# A nanobody against a mycobacterial DUF732 protein

The starting design was a 112-residue nanobody that sat with its CDR2 loop against a DUF732 domain-containing protein from Mycobacterium, whose sequence here may be a single domain. The structures and binding effects described, however reasonable they look, were all computed and not measured.

Target: MIAVRWTSTPLVTAVAALLALAPLAKADPLTAYDVQFINALAEVQWHTSSPTTTVRLGHDVCNGISMQGLTPRQSANSGSWWVVPPGSAGAFAFVKTAIRFYCPQYLSAVDW

Starting design: EVQLVESGGGLVQAGGSLRLSCVASGIITSSTKMAWYRQPPGNERDWVATIFEDAFYYADSVKGRFTVSRDNAKNTLYLQMNSLEPEDTATYYCWDYNRKIWGQGTLVTVSS

Residues are numbered sequentially along each chain, not by an antibody scheme. CDR2 lay across the target's loop at Trp46 and Ser49, its helix at Thr53 and Arg56, and a second loop running from Ser80 to Pro85. Along that second loop, the binder's Thr50 hydrogen-bonded to the Val83 backbone, and its framework Trp47 rested against Val84 and Pro85. CDR1 and CDR3 contributed Lys33 and Tyr97.

## 1. Asp54Asn

Asp54, in the binder's CDR2, had no steady contact with the target. Replacing it with asparagine was predicted to be harmful, and the variant could not be placed reliably. The contacts did not explain why.

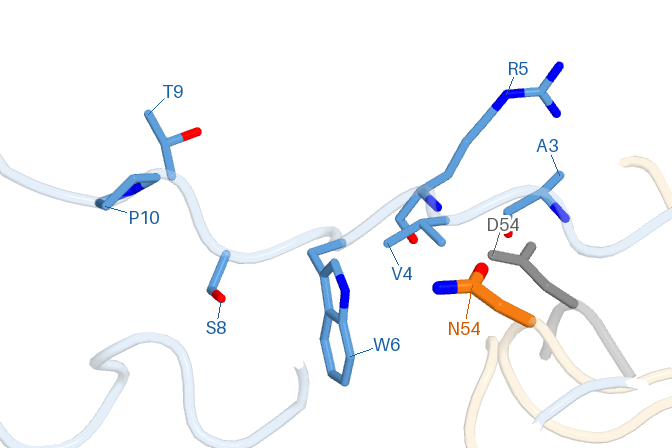
Asp54Asn near target Arg5, Trp6 and Ser8, with the old side chain gray, the new one orange and target residues blue. Here and below, any dashes link polar atoms that lie close in one sampled model; the text counts only contacts that most of the models share.

## 2. Thr50Tyr + Tyr97Phe

The binder's Thr50 touched target Val83 and hydrogen-bonded to its backbone, while Tyr97 lay against target Trp82 and hydrogen-bonded to it. The pair of mutations was predicted to be harmful, leaving the pose uncertain. Crowding at position 50 or loss of the hydroxyl at 97 could have been responsible.

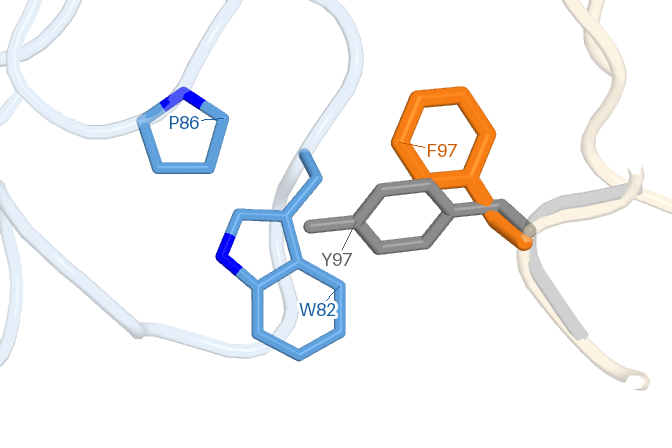
Tyr97Phe near target Trp82 and Pro86, with the variant overlaid on the earlier pose.

## 3. Glu53Arg

The binder's Glu53 formed a salt bridge with target Arg56 and a hydrogen bond with target Thr53. Reversing its charge was harmful in the prediction, and no dependable pose emerged. An attraction to the target's arginine had probably become a repulsion.

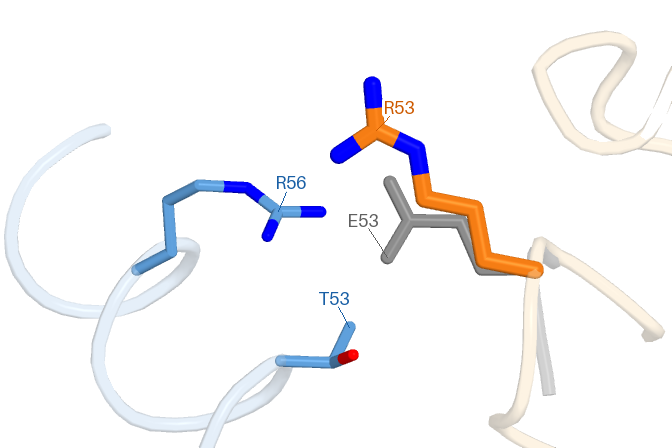
Glu53Arg beside target Thr53 and Arg56, with the variant overlaid on the earlier pose.

## 4. Phe52Leu + Glu53Gly + Phe56Leu

In CDR2, Phe52 lay against target Thr53 and Val83, Glu53 held the salt bridge, and the backbone of Phe56 hydrogen-bonded to target Ser49. Together the mutations were predicted to be harmful, with no clear placement on the target. Glycine could not keep the salt bridge and leucine offered less surface at 52, but their effects could not be separated.

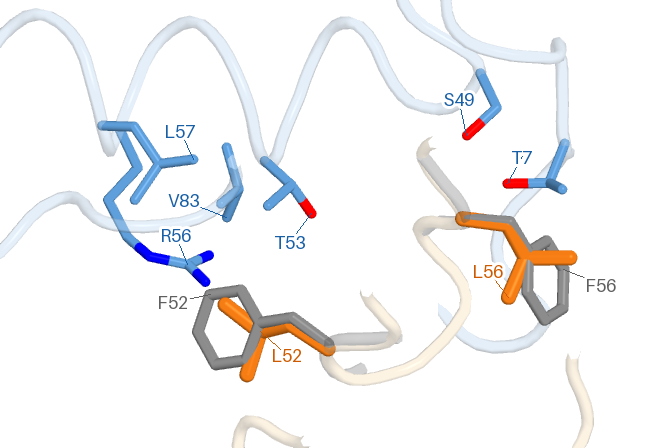
Phe52Leu + Phe56Leu near target Ser49, Thr53, Arg56 and Val83, with the variant overlaid on the earlier pose.

## 5. Phe52Tyr

This mutation added a hydroxyl to the binder ring that touched target Thr53 and Val83. It was predicted to be helpful, and the variant became the working design. Tyr52 kept those contacts, reached target Leu57 and hydrogen-bonded to target Arg56. A ring with a polar tip seemed to suit a hydrophobic patch bordered by a charge, although that hydrogen bond did not persist in later models.

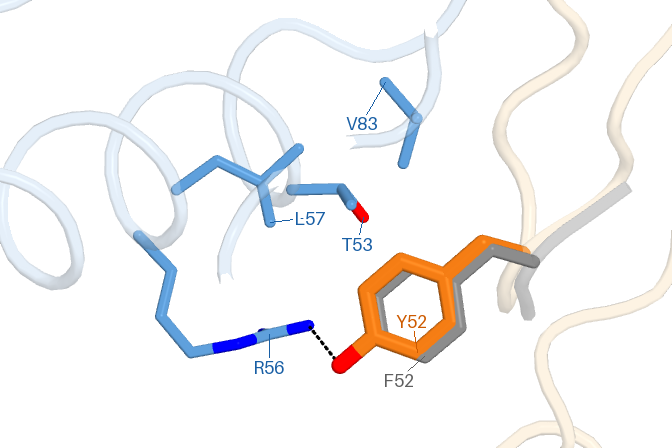
Phe52Tyr among target Thr53, Arg56, Leu57 and Val83.

## 6. Asn98Asp

Asn98, in CDR3, made no lasting contact with the target. Aspartate was predicted to be harmless but no real gain, so it was not carried forward. It also stayed clear of the target, which probably left its charge with little to act on.

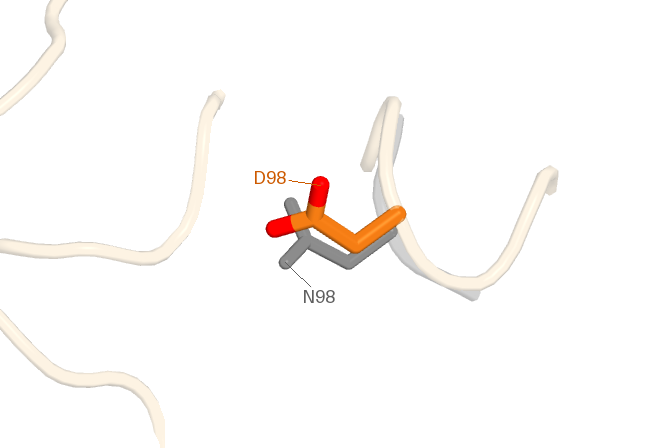
Asn98Asp, with the old binder overlaid on the new pose and no target residue near enough to draw.

## 7. Ala55Leu + Tyr57Leu

The binder's Ala55 touched only target Thr53, and its Tyr57 rested against target Trp46 and Val83. The two leucines were predicted to be very helpful, and both entered the working design.

Leu55 spread across target Thr48, Ser50, Thr53 and Val83, while the binder's Leu57 kept the tyrosine's partners. The backbone of binder Asp54 also gained a hydrogen bond to target Ser49. Leu55 plausibly filled space that alanine had left empty, bridging the two target loops, but the smaller residue at 57 may have mattered too.

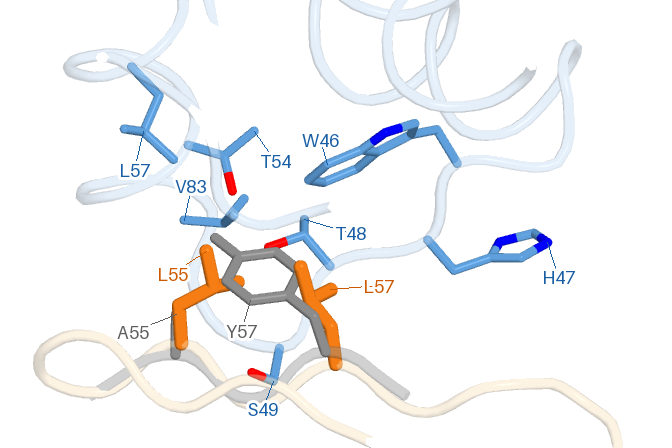
Ala55Leu + Tyr57Leu near target Trp46, Thr48, Ser49 and Val83.

## 8. Ser31Lys + Met34Leu + Phe56Thr

Ser31 and Met34, in CDR1, had no steady target contacts, and Phe56 held target Ser49 through its backbone. Predicted to be helpful, the combination became the working design.

Thr56 kept the backbone bond and added a side-chain hydrogen bond to Ser49. The binder's Glu53 settled against target Thr53, while Asp54 lost its backbone bond to Ser49. Leu34 stayed out of contact, and Lys31 sat near the like charge of target Arg56. Pairing a small hydroxyl side chain with the target's serine was the likeliest benefit, though it was not tested alone.

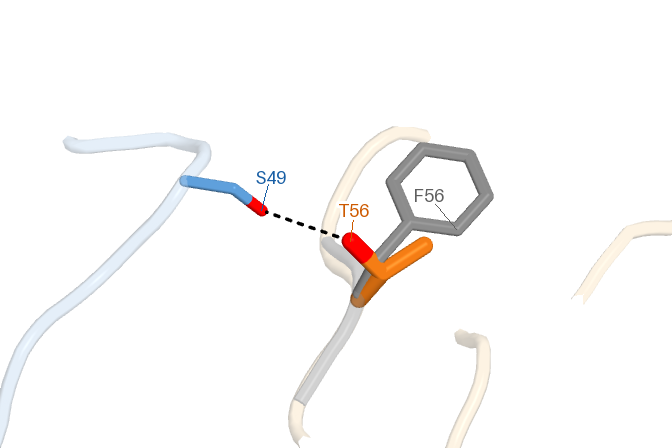
Phe56Thr beside target Ser49.

## 9. Lys33Tyr + Tyr52Met + Glu53Arg

The binder's Lys33 hydrogen-bonded to the target's Ser80 backbone and by now touched Val83. Tyr52 covered target Thr53, Leu57 and Val83, and Glu53 still paired with target Arg56. Changing all three was predicted to be very harmful, and the pose became unreliable. The charge reversal had already been unfavorable alone, and losing the lysine and the ring at 52 may have compounded it.

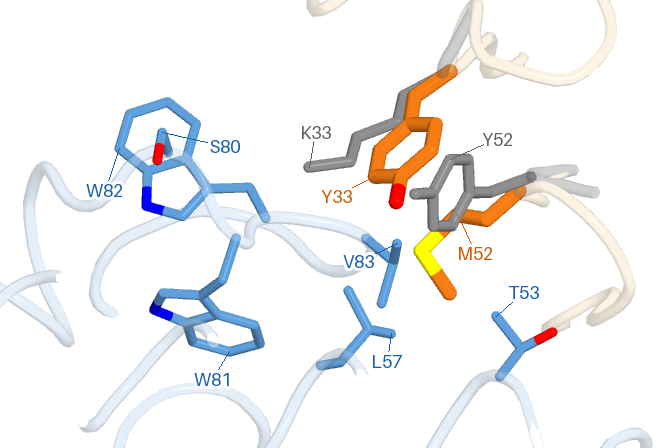
Lys33Tyr + Tyr52Met near target Thr53, Leu57, Ser80 and Val83, with the variant overlaid on the earlier pose.

## 10. Leu55Val + Thr56His + Leu57Trp

The binder's Leu55 bridged the target loops, Thr56 bonded to target Ser49, and binder Leu57 lay against target Trp46 and Val83. The prediction for this set was strongly harmful, with no trustworthy pose. Valine shortened the reach at 55 while histidine and tryptophan added bulk, and any of these could have spoiled the fit.

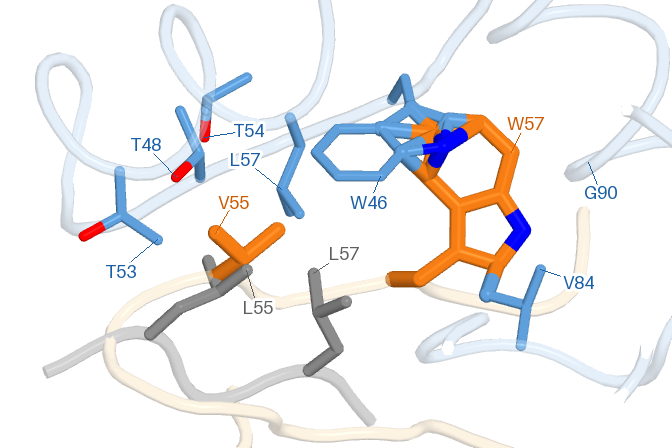
Leu55Val + Leu57Trp near target Trp46, Thr48, Thr53 and Val84.

## 11. Lys31Asn + Asp54Asn + Thr56Ser

In the working design, Lys31 was near target Arg56, Asp54 now hydrogen-bonded to target Ser50 and Thr53, and Thr56 held target Ser49. These substitutions were predicted to be harmful.

Asn31 had no steady contact, and Asn54 and Ser56 bonded to Ser49 only through their backbones. The lost hydrogen bonds apparently outweighed any relief from removing the like charge. Asparagine at 54 had also been unfavorable in the first design.

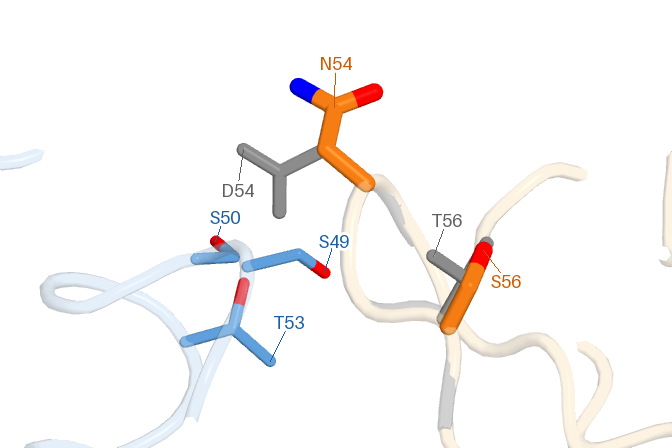
Asp54Asn + Thr56Ser near target Ser49, Ser50 and Thr53.

## 12. Lys33Asn

The binder's Lys33 reached the backbone of target Ser80 and leaned on Val83. Shortening it to asparagine was predicted to be very harmful. Asn33 hydrogen-bonded to the target's Trp82 backbone instead and lost the Val83 contact. Lysine probably suited this spot because its chain could cover the valine while its charged tip reached the backbone beyond.

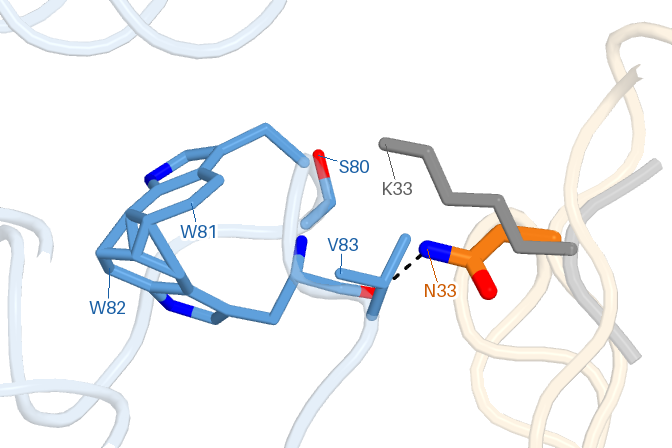
Lys33Asn beside target Ser80, Trp81, Trp82 and Val83.

## 13. Tyr97Glu

By this stage Tyr97, in CDR3, lay against target Trp82 without a hydrogen bond. Glutamate came out as harmful in the prediction, even though it touched Trp82 and hydrogen-bonded to it. That bond may not have repaid the loss of a broad ring against the tryptophan, or the cost of drawing a charge away from water.

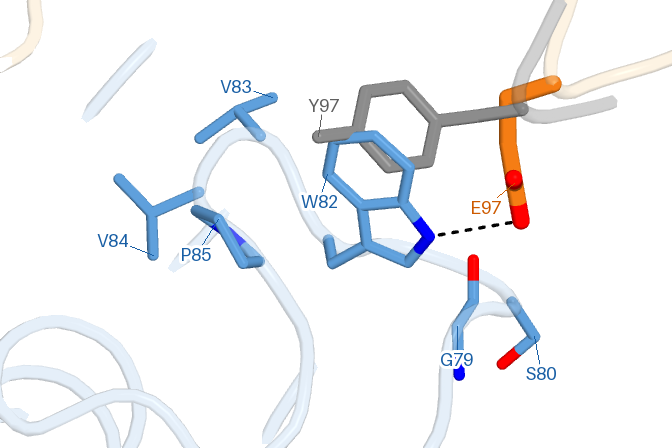
Tyr97Glu near target Trp82 and the surrounding loop from Gly79 to Pro85.

## 14. Tyr52Arg + Leu57Met + Tyr97Asn

These binder positions all made packing contacts: Tyr52 with target Thr53, Leu57 and Val83, Leu57 with target Trp46 and Val83, and Tyr97 with target Trp82. The triple mutation was predicted to be harmful.

Arg52 kept Val83 and hydrogen-bonded to the target backbone from Ser80 to Trp82, but it left the helix contacts behind and brought a positive charge near target Arg56. Met57 additionally reached target Val84, and Asn97 still touched Trp82. The binder's Lys33 shifted from Val83 to Trp82, which Thr50 also met, and Glu53 lost its hydrogen bond to target Thr53. The new loop contacts seemingly did not make up for a poorer hold on the helix.

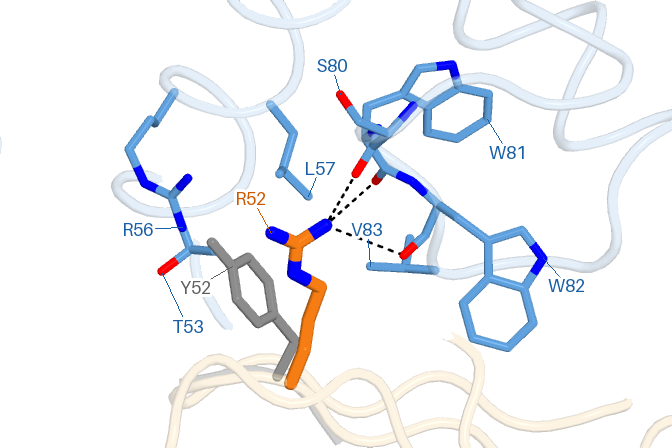
Tyr52Arg among target Thr53, Arg56, Leu57 and Ser80 to Val83.

## 15. Tyr52Val

The binder's Tyr52 spanned target Thr53, Leu57 and Val83. For valine, the predicted effect was very harmful. It only grazed Thr53 and Val83 and did not reach Leu57, and binder Lys33 also came away from Val83. The short side chain probably left a gap in the middle of the interface.

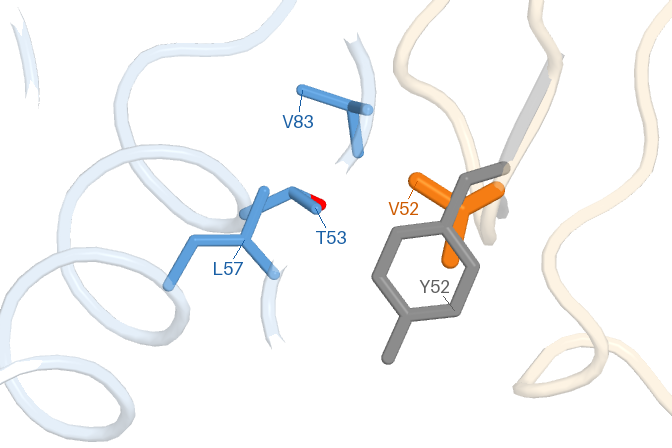
Tyr52Val near target Thr53, Leu57 and Val83.

## 16. Leu55Tyr

The binder's Leu55 nestled among target Thr48, Ser50, Thr53 and Val83. Tyrosine was predicted to be highly harmful, and the variant found no convincing pose. A site that had accommodated alanine and leucine was probably too tight for a long, rigid ring.

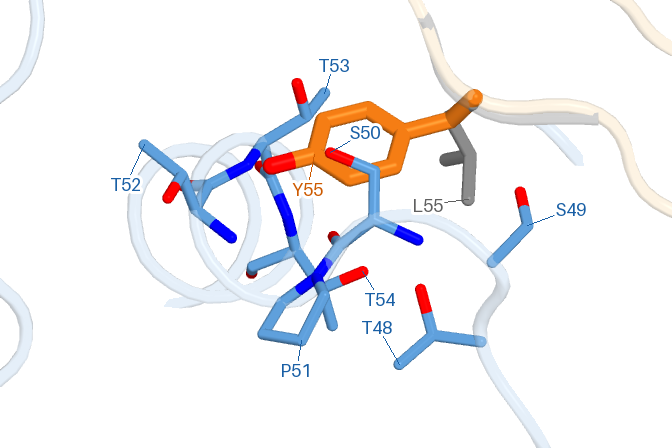
Leu55Tyr near target Thr48 to Thr54, with the variant overlaid on the earlier pose.

## 17. Tyr52Leu

Here leucine replaced the binder ring lying over target Thr53, Leu57 and Val83. The swap was predicted to be very harmful. Leu52 touched the same residues, and the backbone of binder Asp54 regained its bond to target Ser49, but binder Lys33 and Leu55 both lost Val83. The ring may therefore have helped seat its neighbors as well as making its own contacts.

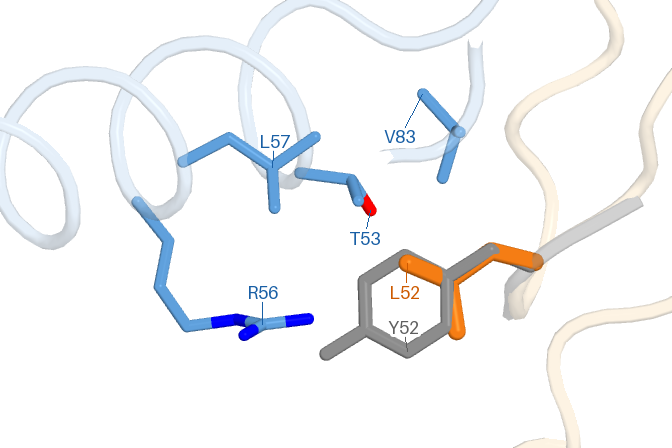
Tyr52Leu among target Thr53, Arg56, Leu57 and Val83.

## 18. Lys33Arg

This mutation kept the positive charge of binder Lys33, which bonded to the target's Ser80 backbone and touched Val83. It was predicted to be harmful, though less so than asparagine. Arg33 retained Val83 but lay against target Trp81 and bonded to that residue's backbone instead, while binder Tyr97 lost Trp82. Length and charge seemed to preserve part of the lysine's role, with the bulkier tip disturbing the fit nearby.

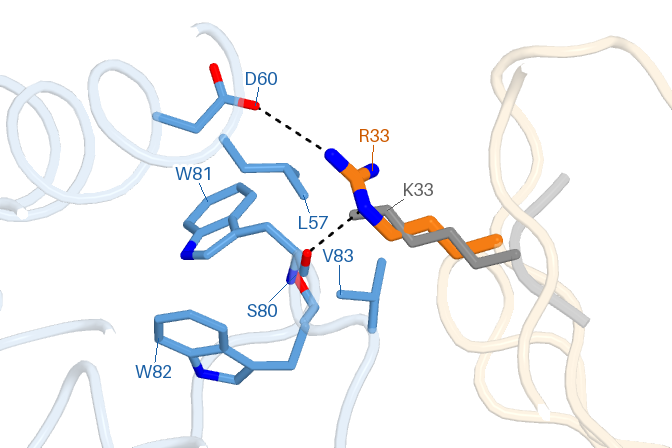
Lys33Arg near target Leu57, Asp60 and Ser80 to Val83.

## 19. Tyr52Phe + Leu55Ala + Leu57Arg

The binder's Tyr52, Leu55 and Leu57 surrounded target Val83, with the first two also touching target Thr53 and the last touching target Trp46. These mutations were predicted to be very harmful, and the placement was uncertain. Two restored starting residues from before earlier gains, and the third put a charge against a hydrophobic surface, so each could have contributed.

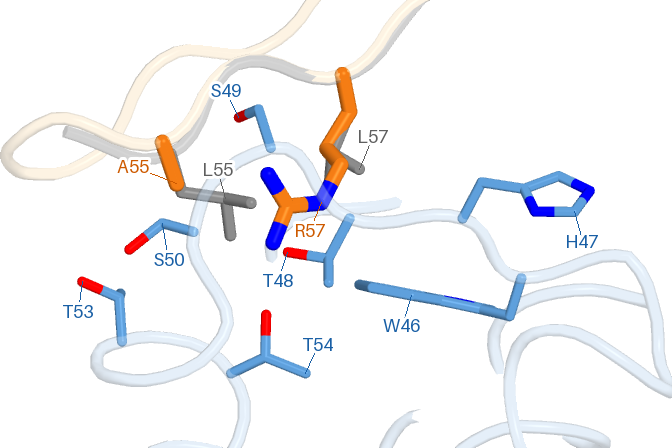
Leu55Ala + Leu57Arg near target Trp46, Thr48, Ser50 and Thr53, with the variant overlaid on the earlier pose.

## The final design and what the target wants

Design 8 was the best overall. It carried Ser31Lys + Met34Leu + Phe52Tyr + Ala55Leu + Phe56Thr + Tyr57Leu, had a confidently modelled interface, and was predicted to bind far better than the start.

Final design: EVQLVESGGGLVQAGGSLRLSCVASGIITSKTKLAWYRQPPGNERDWVATIYEDLTLYADSVKGRFTVSRDNAKNTLYLQMNSLEPEDTATYYCWDYNRKIWGQGTLVTVSS

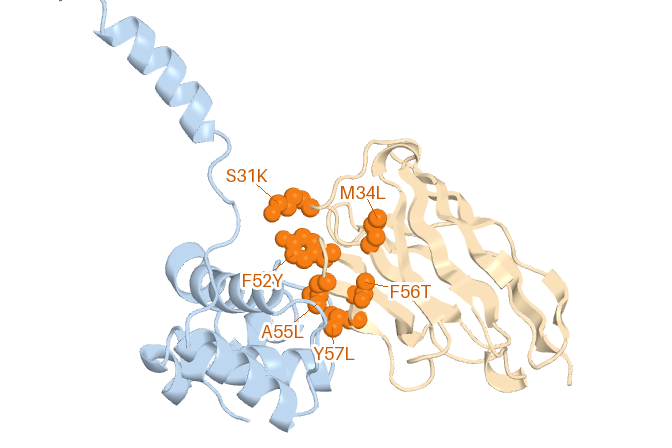
The whole final complex, with the target pale blue, the binder pale orange and side chains that differ from the start as orange spheres.

The predictions favored close packing around target Val83 and Thr53, carried mainly by CDR2. Binder position 52 did best with tyrosine, ahead of phenylalanine and far ahead of valine or leucine. Leucines at binder positions 55 and 57 were favored as a pair, covering the ground between target Trp46, Thr48 and Val83.

Around that core, the predictions favored binder Glu53 opposite target Arg56, Asp54 beside target Ser50 and Thr53, and, less certainly, Thr56 at target Ser49. Along the target's second loop they favored binder Lys33 reaching the Ser80 backbone and Tyr97 against Trp82. Binder Thr50 and Trp47 also held that loop, but neither was tested alone, and nor were Lys31 and Leu34.

On the binder, the predictions argued against a positive charge at 53, smaller aliphatic residues at 52, a bulky ring at 55, asparagine at 54, glutamate at 97, and either asparagine or arginine at 33. A new hydrogen bond was generally a poor trade when it came at the expense of existing packing.